Q: The target is a DUF2283 domain-containing protein from Chloroflexota: MAFDAGQGHREEFGRERLQVKIYWQEIRRGQRLVMDADDHEEEIGGVRLNKGVYDAFAKTFGYDPGRAVKGIATLEQAKEFVESLRPWELFEGTQDLTVEEEVRSEPT

The starting binder is a nanobody, numbered sequentially along its chain: QLQLVESGGGLVQAGGSMRLSCAASGTDDIGVMGWHRQAPGKQRELVAKILARLTGYDDSVKGRFTISRDNTKNTVYLQMNSLKVEDTAVYYCAANLKGWTIEPYWGQGTQVTVSS

Modelled complex:
Amino acid sequence: MAFDAGQGHREEFGRERLQVKIYWQEIRRGQRLVMDADDHEEEIGGVRLNKGVYDAFAKTFGYDPGRAVKGIATLEQAKEFVESLRPWELFEGTQDLTVEEEVRSEPT
Amino acid sequence: QLQLVESGGGLVQAGGSMRLSCAASGTDDIGVMGWHRQAPGKQRELVAKILARLTGYDDSVKGRFTISRDNTKNTVYLQMNSLKVEDTAVYYCAANLKGWTIEPYWGQGTQVTVSS
Repeated sequence: MAFDAGQGHREEFGRERLQVKIYWQEIRRGQRLVMDADDHEEEIGGVRLNKGVYDAFAKTFGYDPGRAVKGIATLEQAKEFVESLRPWELFEGTQDLTVEEEVRSEPT
Repeated sequence: QLQLVESGGGLVQAGGSMRLSCAASGTDDIGVMGWHRQAPGKQRELVAKILARLTGYDDSVKGRFTISRDNTKNTVYLQMNSLKVEDTAVYYCAANLKGWTIEPYWGQGTQVTVSS
């Protein structure tokens, strides 16, 4: 038996553990940043092409409605903006998560 | 249209407990739900949020408050234990729809008053 007081240290082994993934997913005219917790998806940010430049946002899940920036020159810069805000960190146990490298295809 | 209905607020003595409920209706496309509070003269602040089994809490309530959710009723609960006078506030239920919605939907709020 192992103890993990900080993250529910009653081990991933033999205890219920959350399956949390963070990934970009293609959408029409852009990409959305998804946090998927045990097959429950939440869009926590996104980027979209608008008039030749990119608009980006990240949800903060709070009274402050989140961060949004318009007119970013490239898709990669827009995604970097969203990731820099680390919007998943409002939830416990997510601080070590990284965004998947592969962008997932548009949902059907 | 999404409607959020809070219940359970009222007057309680310091050290006591109280449970808030928030029922969501009008859509089944709800993602994150949670609670915020606003004390007189202060800005609204996060108390707790829940997505599936992931929870997050403001540091001021960790260990004292527990958020839970009954997905079969789209209802979120806030169990508040070891209440302090500084927990006095209007408590607002909040819910985000799935998709590109940035702003959460808010309930009308319920007053929690903790007396010493």

A: Every structure and every shift in binding here is a computed prediction, unconfirmed by measurement.

Q: The first mutant carries A52→S and G56→R in CDR2. A52 rests against the target's A37 and H40, while G56 grazes its L90, F91 and E92. Does the pair help or hurt?

A: Neither, by prediction. S52 adds a hydrogen bond to the backbone of target A37, and R56 lies more fully against target L90, F91 and E92. The added contact brings no evident gain, so the starting binder remains the parent sequence, the best design so far.

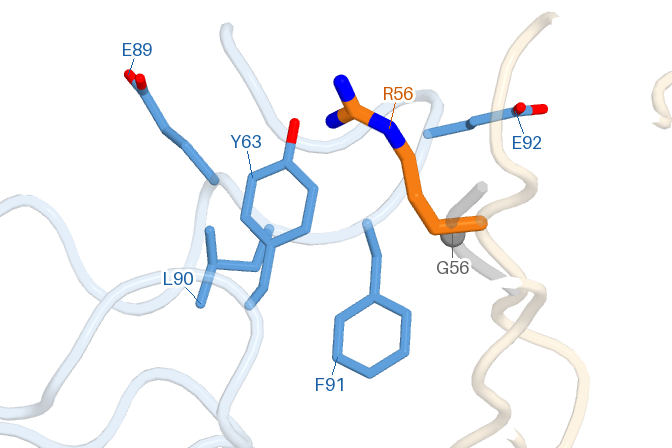
G56→R beside target Y63 and E89 to E92, with the old side chain gray, the new one orange and target residues blue. The close-ups each come from a single predicted structure, whose polar contacts are dashed; the text counts only contacts that most of the models share.

Q: In CDR1, G31 only brushes target E42. Is G31→A likely to harm binding?

A: No, it is predicted to be neutral, and it is not kept. A31 skims target H40 and E41. The pose shifts, giving binder K49 a salt bridge to target E42 while binder V32 leaves target F61 and F91. The gains and losses may cancel.

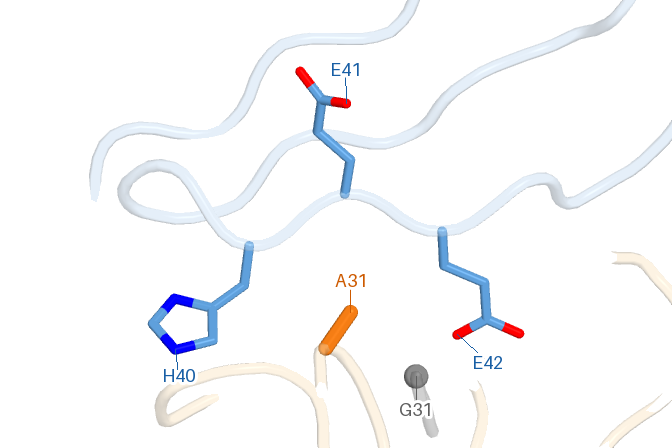
G31→A beside target H40, E41 and E42.

Q: Suppose R53→V and W100→S are introduced. R53, in CDR2, touches target L18 and forms a salt bridge with target D38. W100, in CDR3, covers target G46, V47, R48 and F57. What happens to binding?

A: It is expected to weaken. V53 still touches L18 but cannot pair with D38, S100 finds no lasting partner, and the pose moves. Losing either the charge or the broad ring could be responsible.

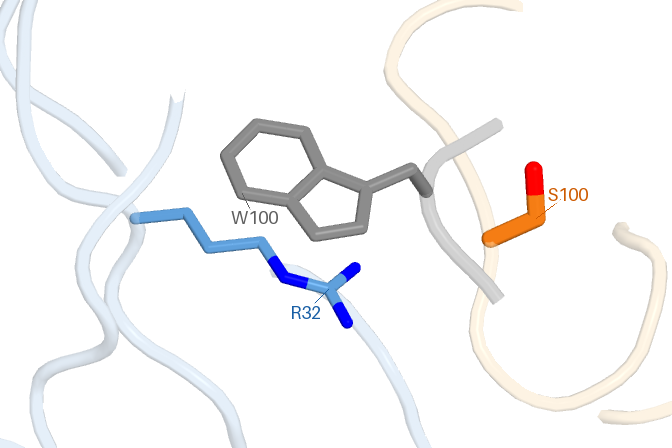
W100→S near target R32, with the old binder laid onto the new pose.

Q: V32 in CDR1 touches target E42, F61 and F91, and its backbone hydrogen-bonds to E42. I102 in CDR3 leans on target F57. Is V32→S with I102→M positive, negative or null for affinity?

A: Positive, the prediction says, and this mutant becomes the parent sequence. S32 hydrogen-bonds to E42, while M102 has no stable contact. In a shifted pose, binder K49 gains a salt bridge to target E42, and framework H36 bonds to target D64. Better pairing with these acids may explain the gain, though neither swap can be credited alone.

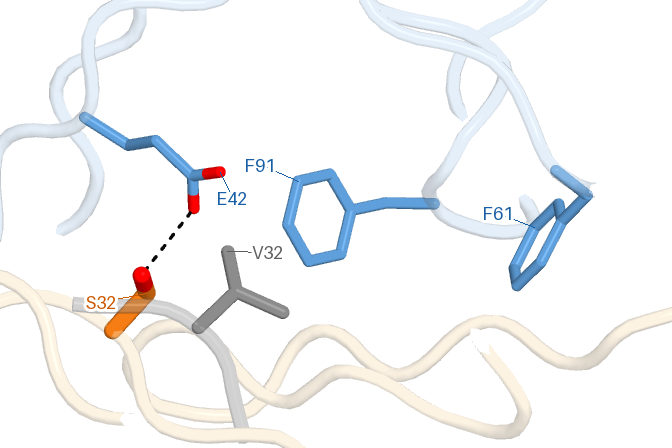
V32→S beside target E42, F61 and F91.

Q: K49 in CDR2 now pairs with target E42 and touches target F91. Is K49→H harmful or helpful?

A: Harmful, as modelled. H49 keeps the F91 contact and bonds to the backbone of target L90, but the salt bridge goes. Histidine, shorter and mostly uncharged, is probably a poorer partner for the glutamate.

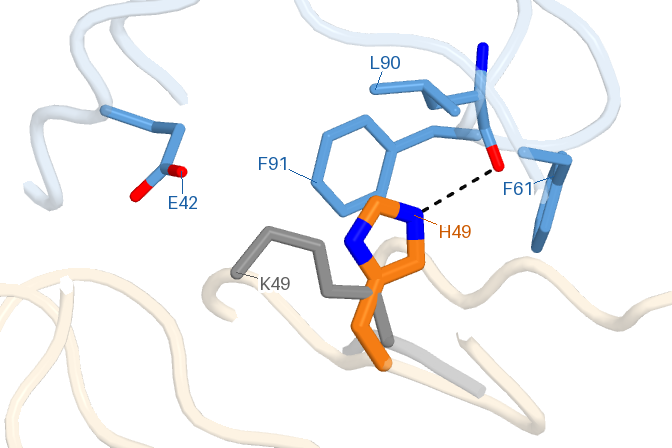
K49→H among target E42, F61, L90 and F91.

Q: L97 in CDR3 hardly reaches target E41. Were the binder to carry L97→Y, how would it fare against the parent sequence?

A: On par, by prediction, so leucine stays. Y97 makes no persistent contact with the target, which suggests that a larger ring has little to engage here.

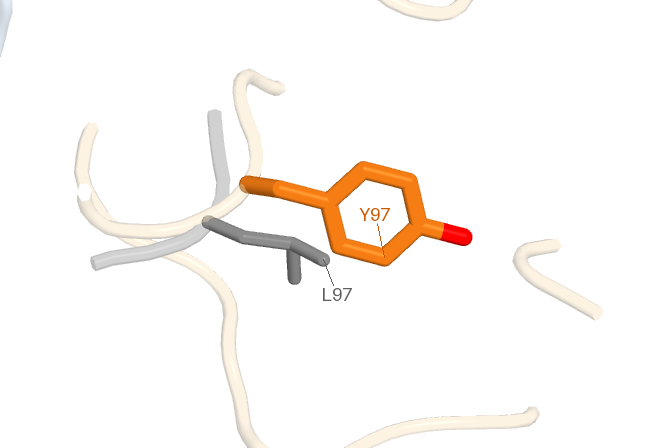
L97→Y, with no target residue close enough to draw.

Q: D58 in CDR2 sits against target F61. Does D58→L help or hurt?

A: Neither, as computed, and it is not adopted. L58 meets the same ring. Leucine might suit an aromatic neighbor, but losses elsewhere may offset that, including binder K98's hydrogen bond to the backbone of target D39.

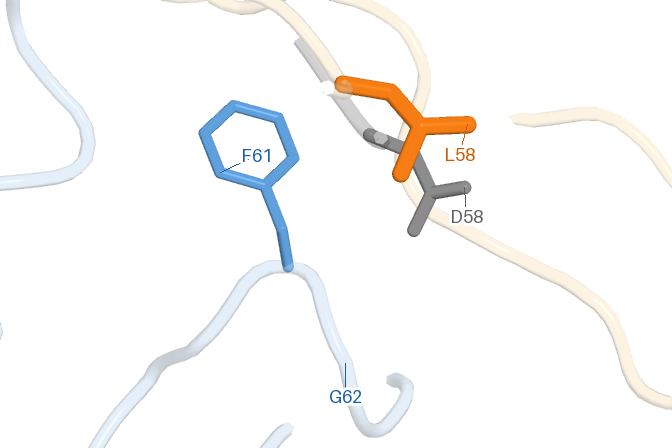
D58→L beside target F61 and G62.

Q: L54 in CDR2 touches target F91, and the backbone of G99 in CDR3 bonds to target R32 and E41. Is L54→W with G99→D likely to be harmful?

A: Yes, predicted binding falls. W54 spreads across target L18, V20, A37, F91 and T94, but D99 loses glycine's bonds, and its neighbor K98 lets go of target D39. Aspartate may disturb the loop beside this acidic stretch, or tryptophan may crowd CDR2.

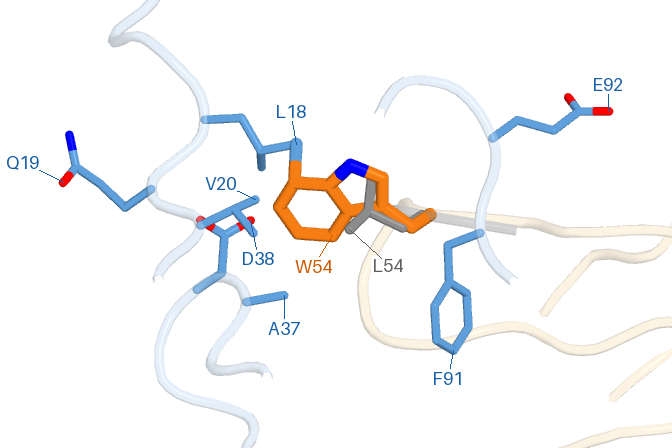
L54→W among target L18, V20, A37 and F91.

Q: Suppose G31→A comes with M102→F. Binder G31 just brushes target H40 and E41, and M102 has no settled partner. What happens?

A: Binding is predicted to improve, and both swaps enter the parent sequence. A31 rests on H40, F102 meets target F57, and binder N96 gains contact with target E42. Since G31→A alone is neutral in the starting binder, the aromatic pairing is the likelier cause, although alanine may matter more in this background.

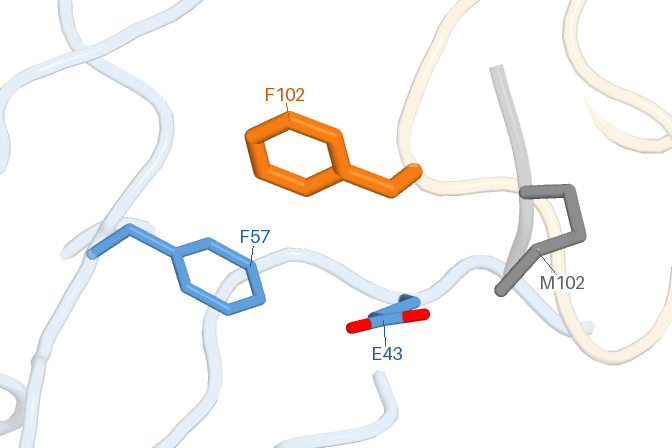
M102→F beside target E43 and F57.

Q: Binder S32 hydrogen-bonds to target E42, and binder D58 adjoins target F61. How do S32→N and D58→I together rate for affinity?

A: Negative, according to the prediction. N32 keeps the E42 bond and adds one to the backbone of target E41, while I58 stays on F61. However, binder N96, K98 and F102 lose contacts with target E42, D39 and F57, respectively. The pair may gain a local bond at the cost of unseating CDR3.

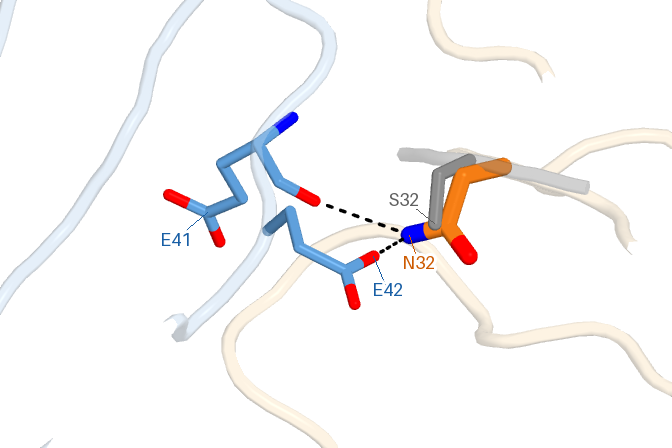
S32→N beside target E41 and E42.

Q: Binder A31 lies against target H40, and binder L54 against target L18 and F91. Is A31→R with L54→T harmful or helpful?

A: Very harmful, as modelled. R31 trades the H40 contact for a bond to the backbone of target D39, which binder K98 loses. T54 keeps leucine's partners but offers less nonpolar surface. Arginine may be too large for its spot, threonine too polar for its patch, or both.

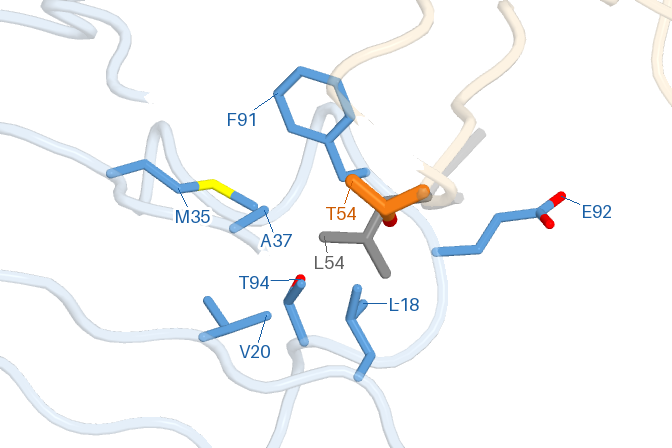
L54→T among target L18, V20, M35, A37 and F91.

Q: In CDR2, K49 pairs with target E42 and touches target F91, though it lies near the like charge of target K59. L51 nestles among target M35, A37, H40 and F91. How would a mutant with K49→I and L51→W fare?

A: Far worse than the parent sequence, by prediction. I49 touches target L90 and F91 and removes the repulsion, but forfeits the salt bridge. W51 extends to target D36, E41 and E42, while binder A52, N96 and K98 each lose a contact. Adding bulk beside E42 while taking away its countercharge is plausibly costly.

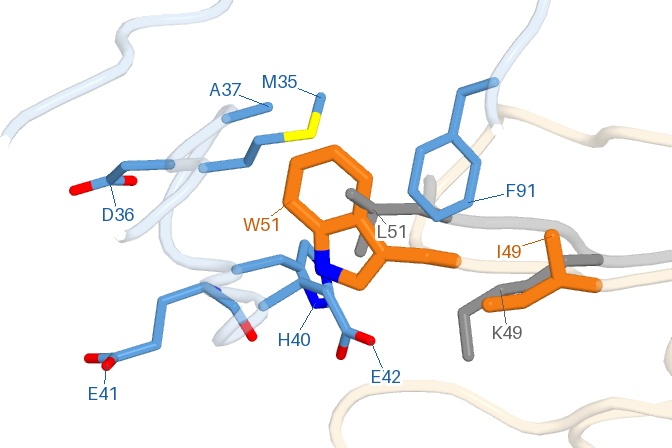
L51→W and K49→I among target M35, A37, H40, E41, E42 and F91.

Q: Binder L54 contacts target L18 and F91, while T101 in CDR3 grazes target E43 and K59. Does L54→M with T101→W help or hurt?

A: It hurts predicted binding. M54 additionally reaches target V20, M35 and A37, and W101 lies on target E43 and G46, with a backbone bond to E43. Yet framework H36 and R44 lose their hydrogen bond and salt bridge to target D64. Those polar links may be worth more than the added surface.

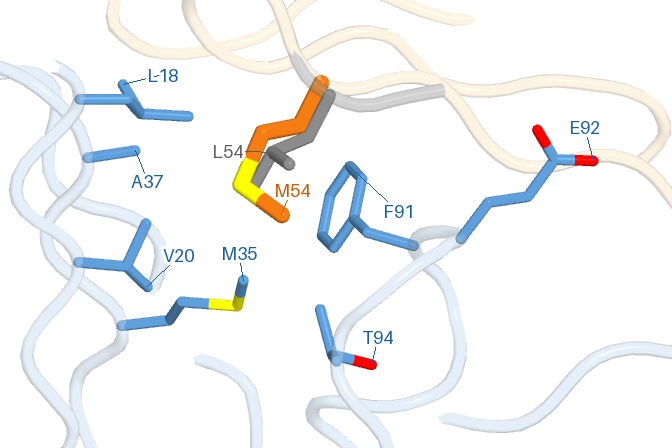
L54→M among target L18, V20, M35, A37 and F91.

Q: K98 in CDR3 bonds to the backbone of target D39 and lies along target H40. Is K98→S likely to be harmful?

A: Yes, that is the prediction. S98 loses both contacts and only skims target E41. Serine is presumably too short to span the gap that lysine crosses.

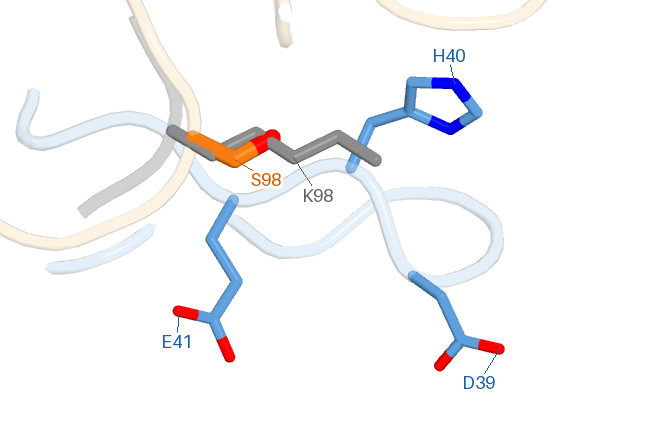
K98→S beside target D39, H40 and E41.

Q: Suppose A52→M and R53→T are introduced. Binder A52 touches target A37 and H40, while R53 bonds to the backbone of target E16 and pairs with target D38. What happens to binding?

A: It is computed to weaken. M52 keeps alanine's partners and adds target L18, but T53 loses both polar links and scarcely reaches L18. Both mutants lacking R53 fare worse, which hints that its salt bridge matters, though each carries a second swap.

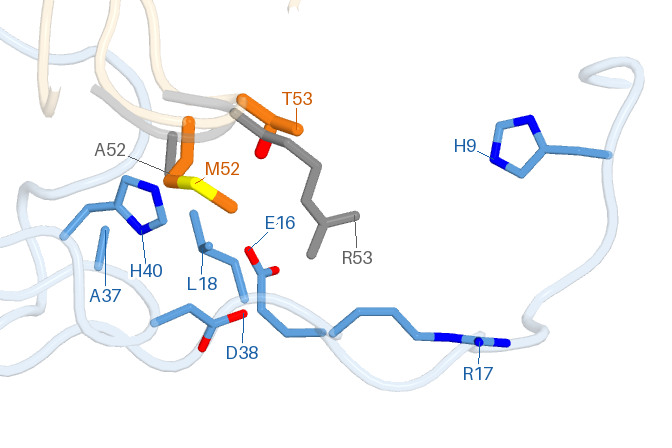
A52→M and R53→T among target E16, L18, A37, D38 and H40.

Q: In the current pose, binder W100 touches only target I27. Is W100→G positive, negative or null for affinity?

A: Positive, as predicted, and it joins the parent sequence. The G100 backbone hydrogen-bonds to target R32, and framework H36 and L46 settle against target D64 and L90, although binder K98 loses its bond to target D39. Glycine's flexibility may let CDR3 sit closer. The unfavorable serine mutant also lacks this ring, but it has a different parent sequence and loses R53 as well.

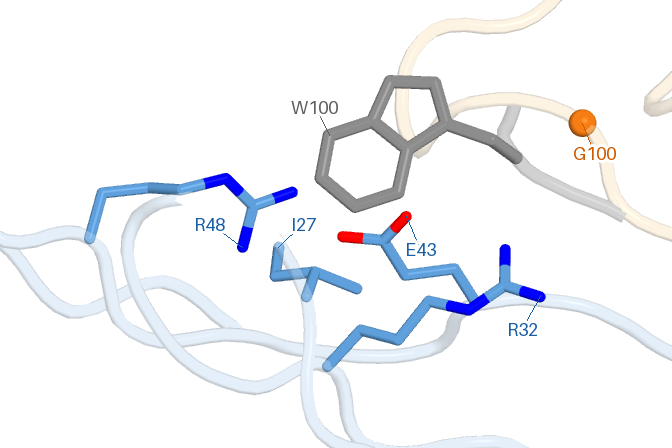
W100→G near target I27, R32, E43 and R48.

Q: Binder F102 now nests among target E43, I44, G45, F57, A58, K59 and P65, with a backbone bond to K59. Binder A31 still meets target H40. Is A31→G with F102→I harmful or helpful?

A: Strongly harmful, by prediction. G31 merely brushes target H40 and E41, and I102 retains only E43, F57 and K59, without the bond. Binder G99 also loses its backbone pairing with target E41. Isoleucine probably cannot fill the space the flat ring occupies, and the missing methyl at 31 may add to the loss.

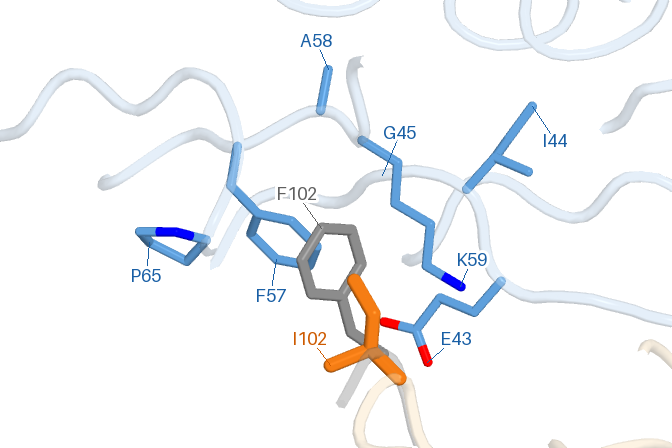
F102→I among target E43, I44, G45, F57, A58, K59 and P65.

Q: Binder A52 adjoins target A37 and H40. N96 in CDR3 touches target E42 and hydrogen-bonds to target K59. Were the binder to carry A52→Q and N96→Y, how would it fare?

A: Worse than the parent sequence, as modelled. Q52 adds contact with target L18 and D38, while Y96 rests on K59 without the bond and leaves E42. Framework contacts with target D64 and L90 also thin out. Either larger side chain may disrupt the close fit.

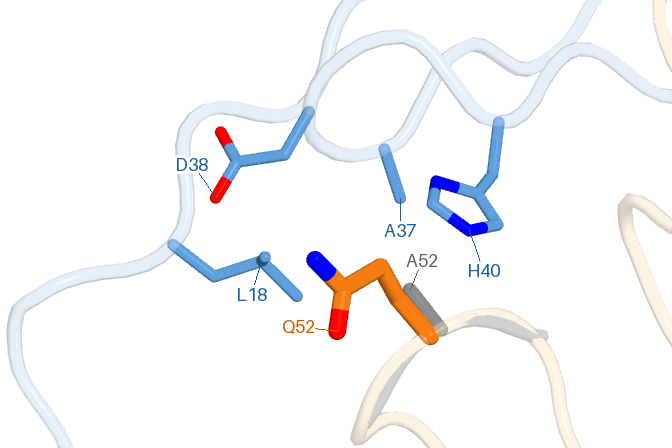
A52→Q among target L18, A37, D38 and H40.

Q: Binder G56 lightly skirts target F61, L90, F91 and E92. Does G56→R alone help or hurt?

A: It hurts predicted binding badly. R56 gains a salt bridge to target E92 and a bond to the backbone of target E89. But binder R44 loses its salt bridge to target D64, and binder A31 moves from target H40 to E42. The same swap is tolerated alongside A52→S in the starting binder, so this pose may leave less room for arginine.

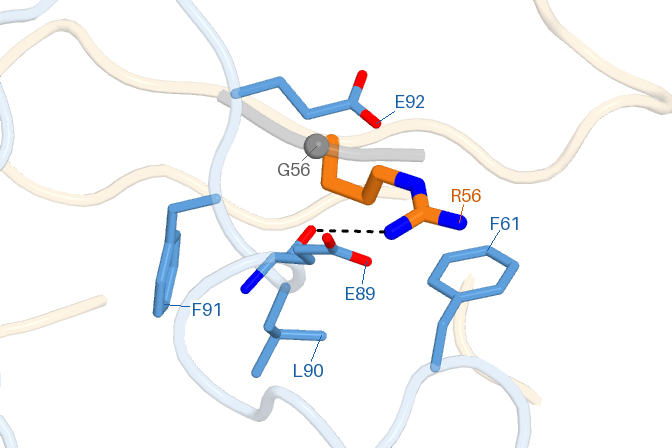
G56→R beside target F61, E89, L90, F91 and E92.

Q: Which design is best overall?

A: The one carrying G31→A, V32→S, W100→G and I102→F relative to the start. It is predicted to bind far better than the starting binder, with a confidently modelled interface.

Its sequence is: QLQLVESGGGLVQAGGSMRLSCAASGTDDIASMGWHRQAPGKQRELVAKILARLTGYDDSVKGRFTISRDNTKNTVYLQMNSLKVEDTAVYYCAANLKGGTFEPYWGQGTQVTVSS

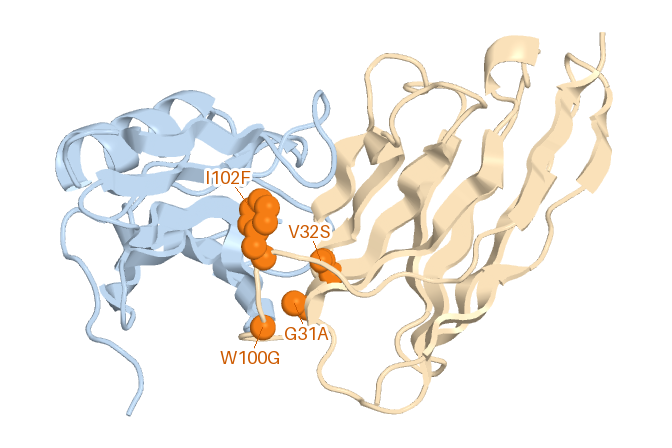
The whole final complex, with the target pale blue, the binder pale orange and side chains that differ from the start as orange spheres.

Q: What does this target want from a binder?

A: The predictions favor polar partners for its acids: binder S32 and K49 for target E42, binder R53 for target D38, and framework H36 and R44 for target D64. They favor leucines at binder 51 and 54 on the nonpolar patch around target F91, and an aromatic ring at binder 102 beside target F57. The rest of CDR3 seems best served by a compact hydrogen-bonding residue at 96, a long lysine at 98, and glycines at 99 and 100, whose backbones bond to the target.

They argue against removing the positive charges at binder 49 and 53 or shrinking the ring at 102. In the improved pose they also disfavor arginine at 56 and, less certainly because the swaps come in pairs, added bulk at 31, 51, 52, 54, 96 and 101. Extra contact tends not to pay when it displaces an existing salt bridge or hydrogen bond.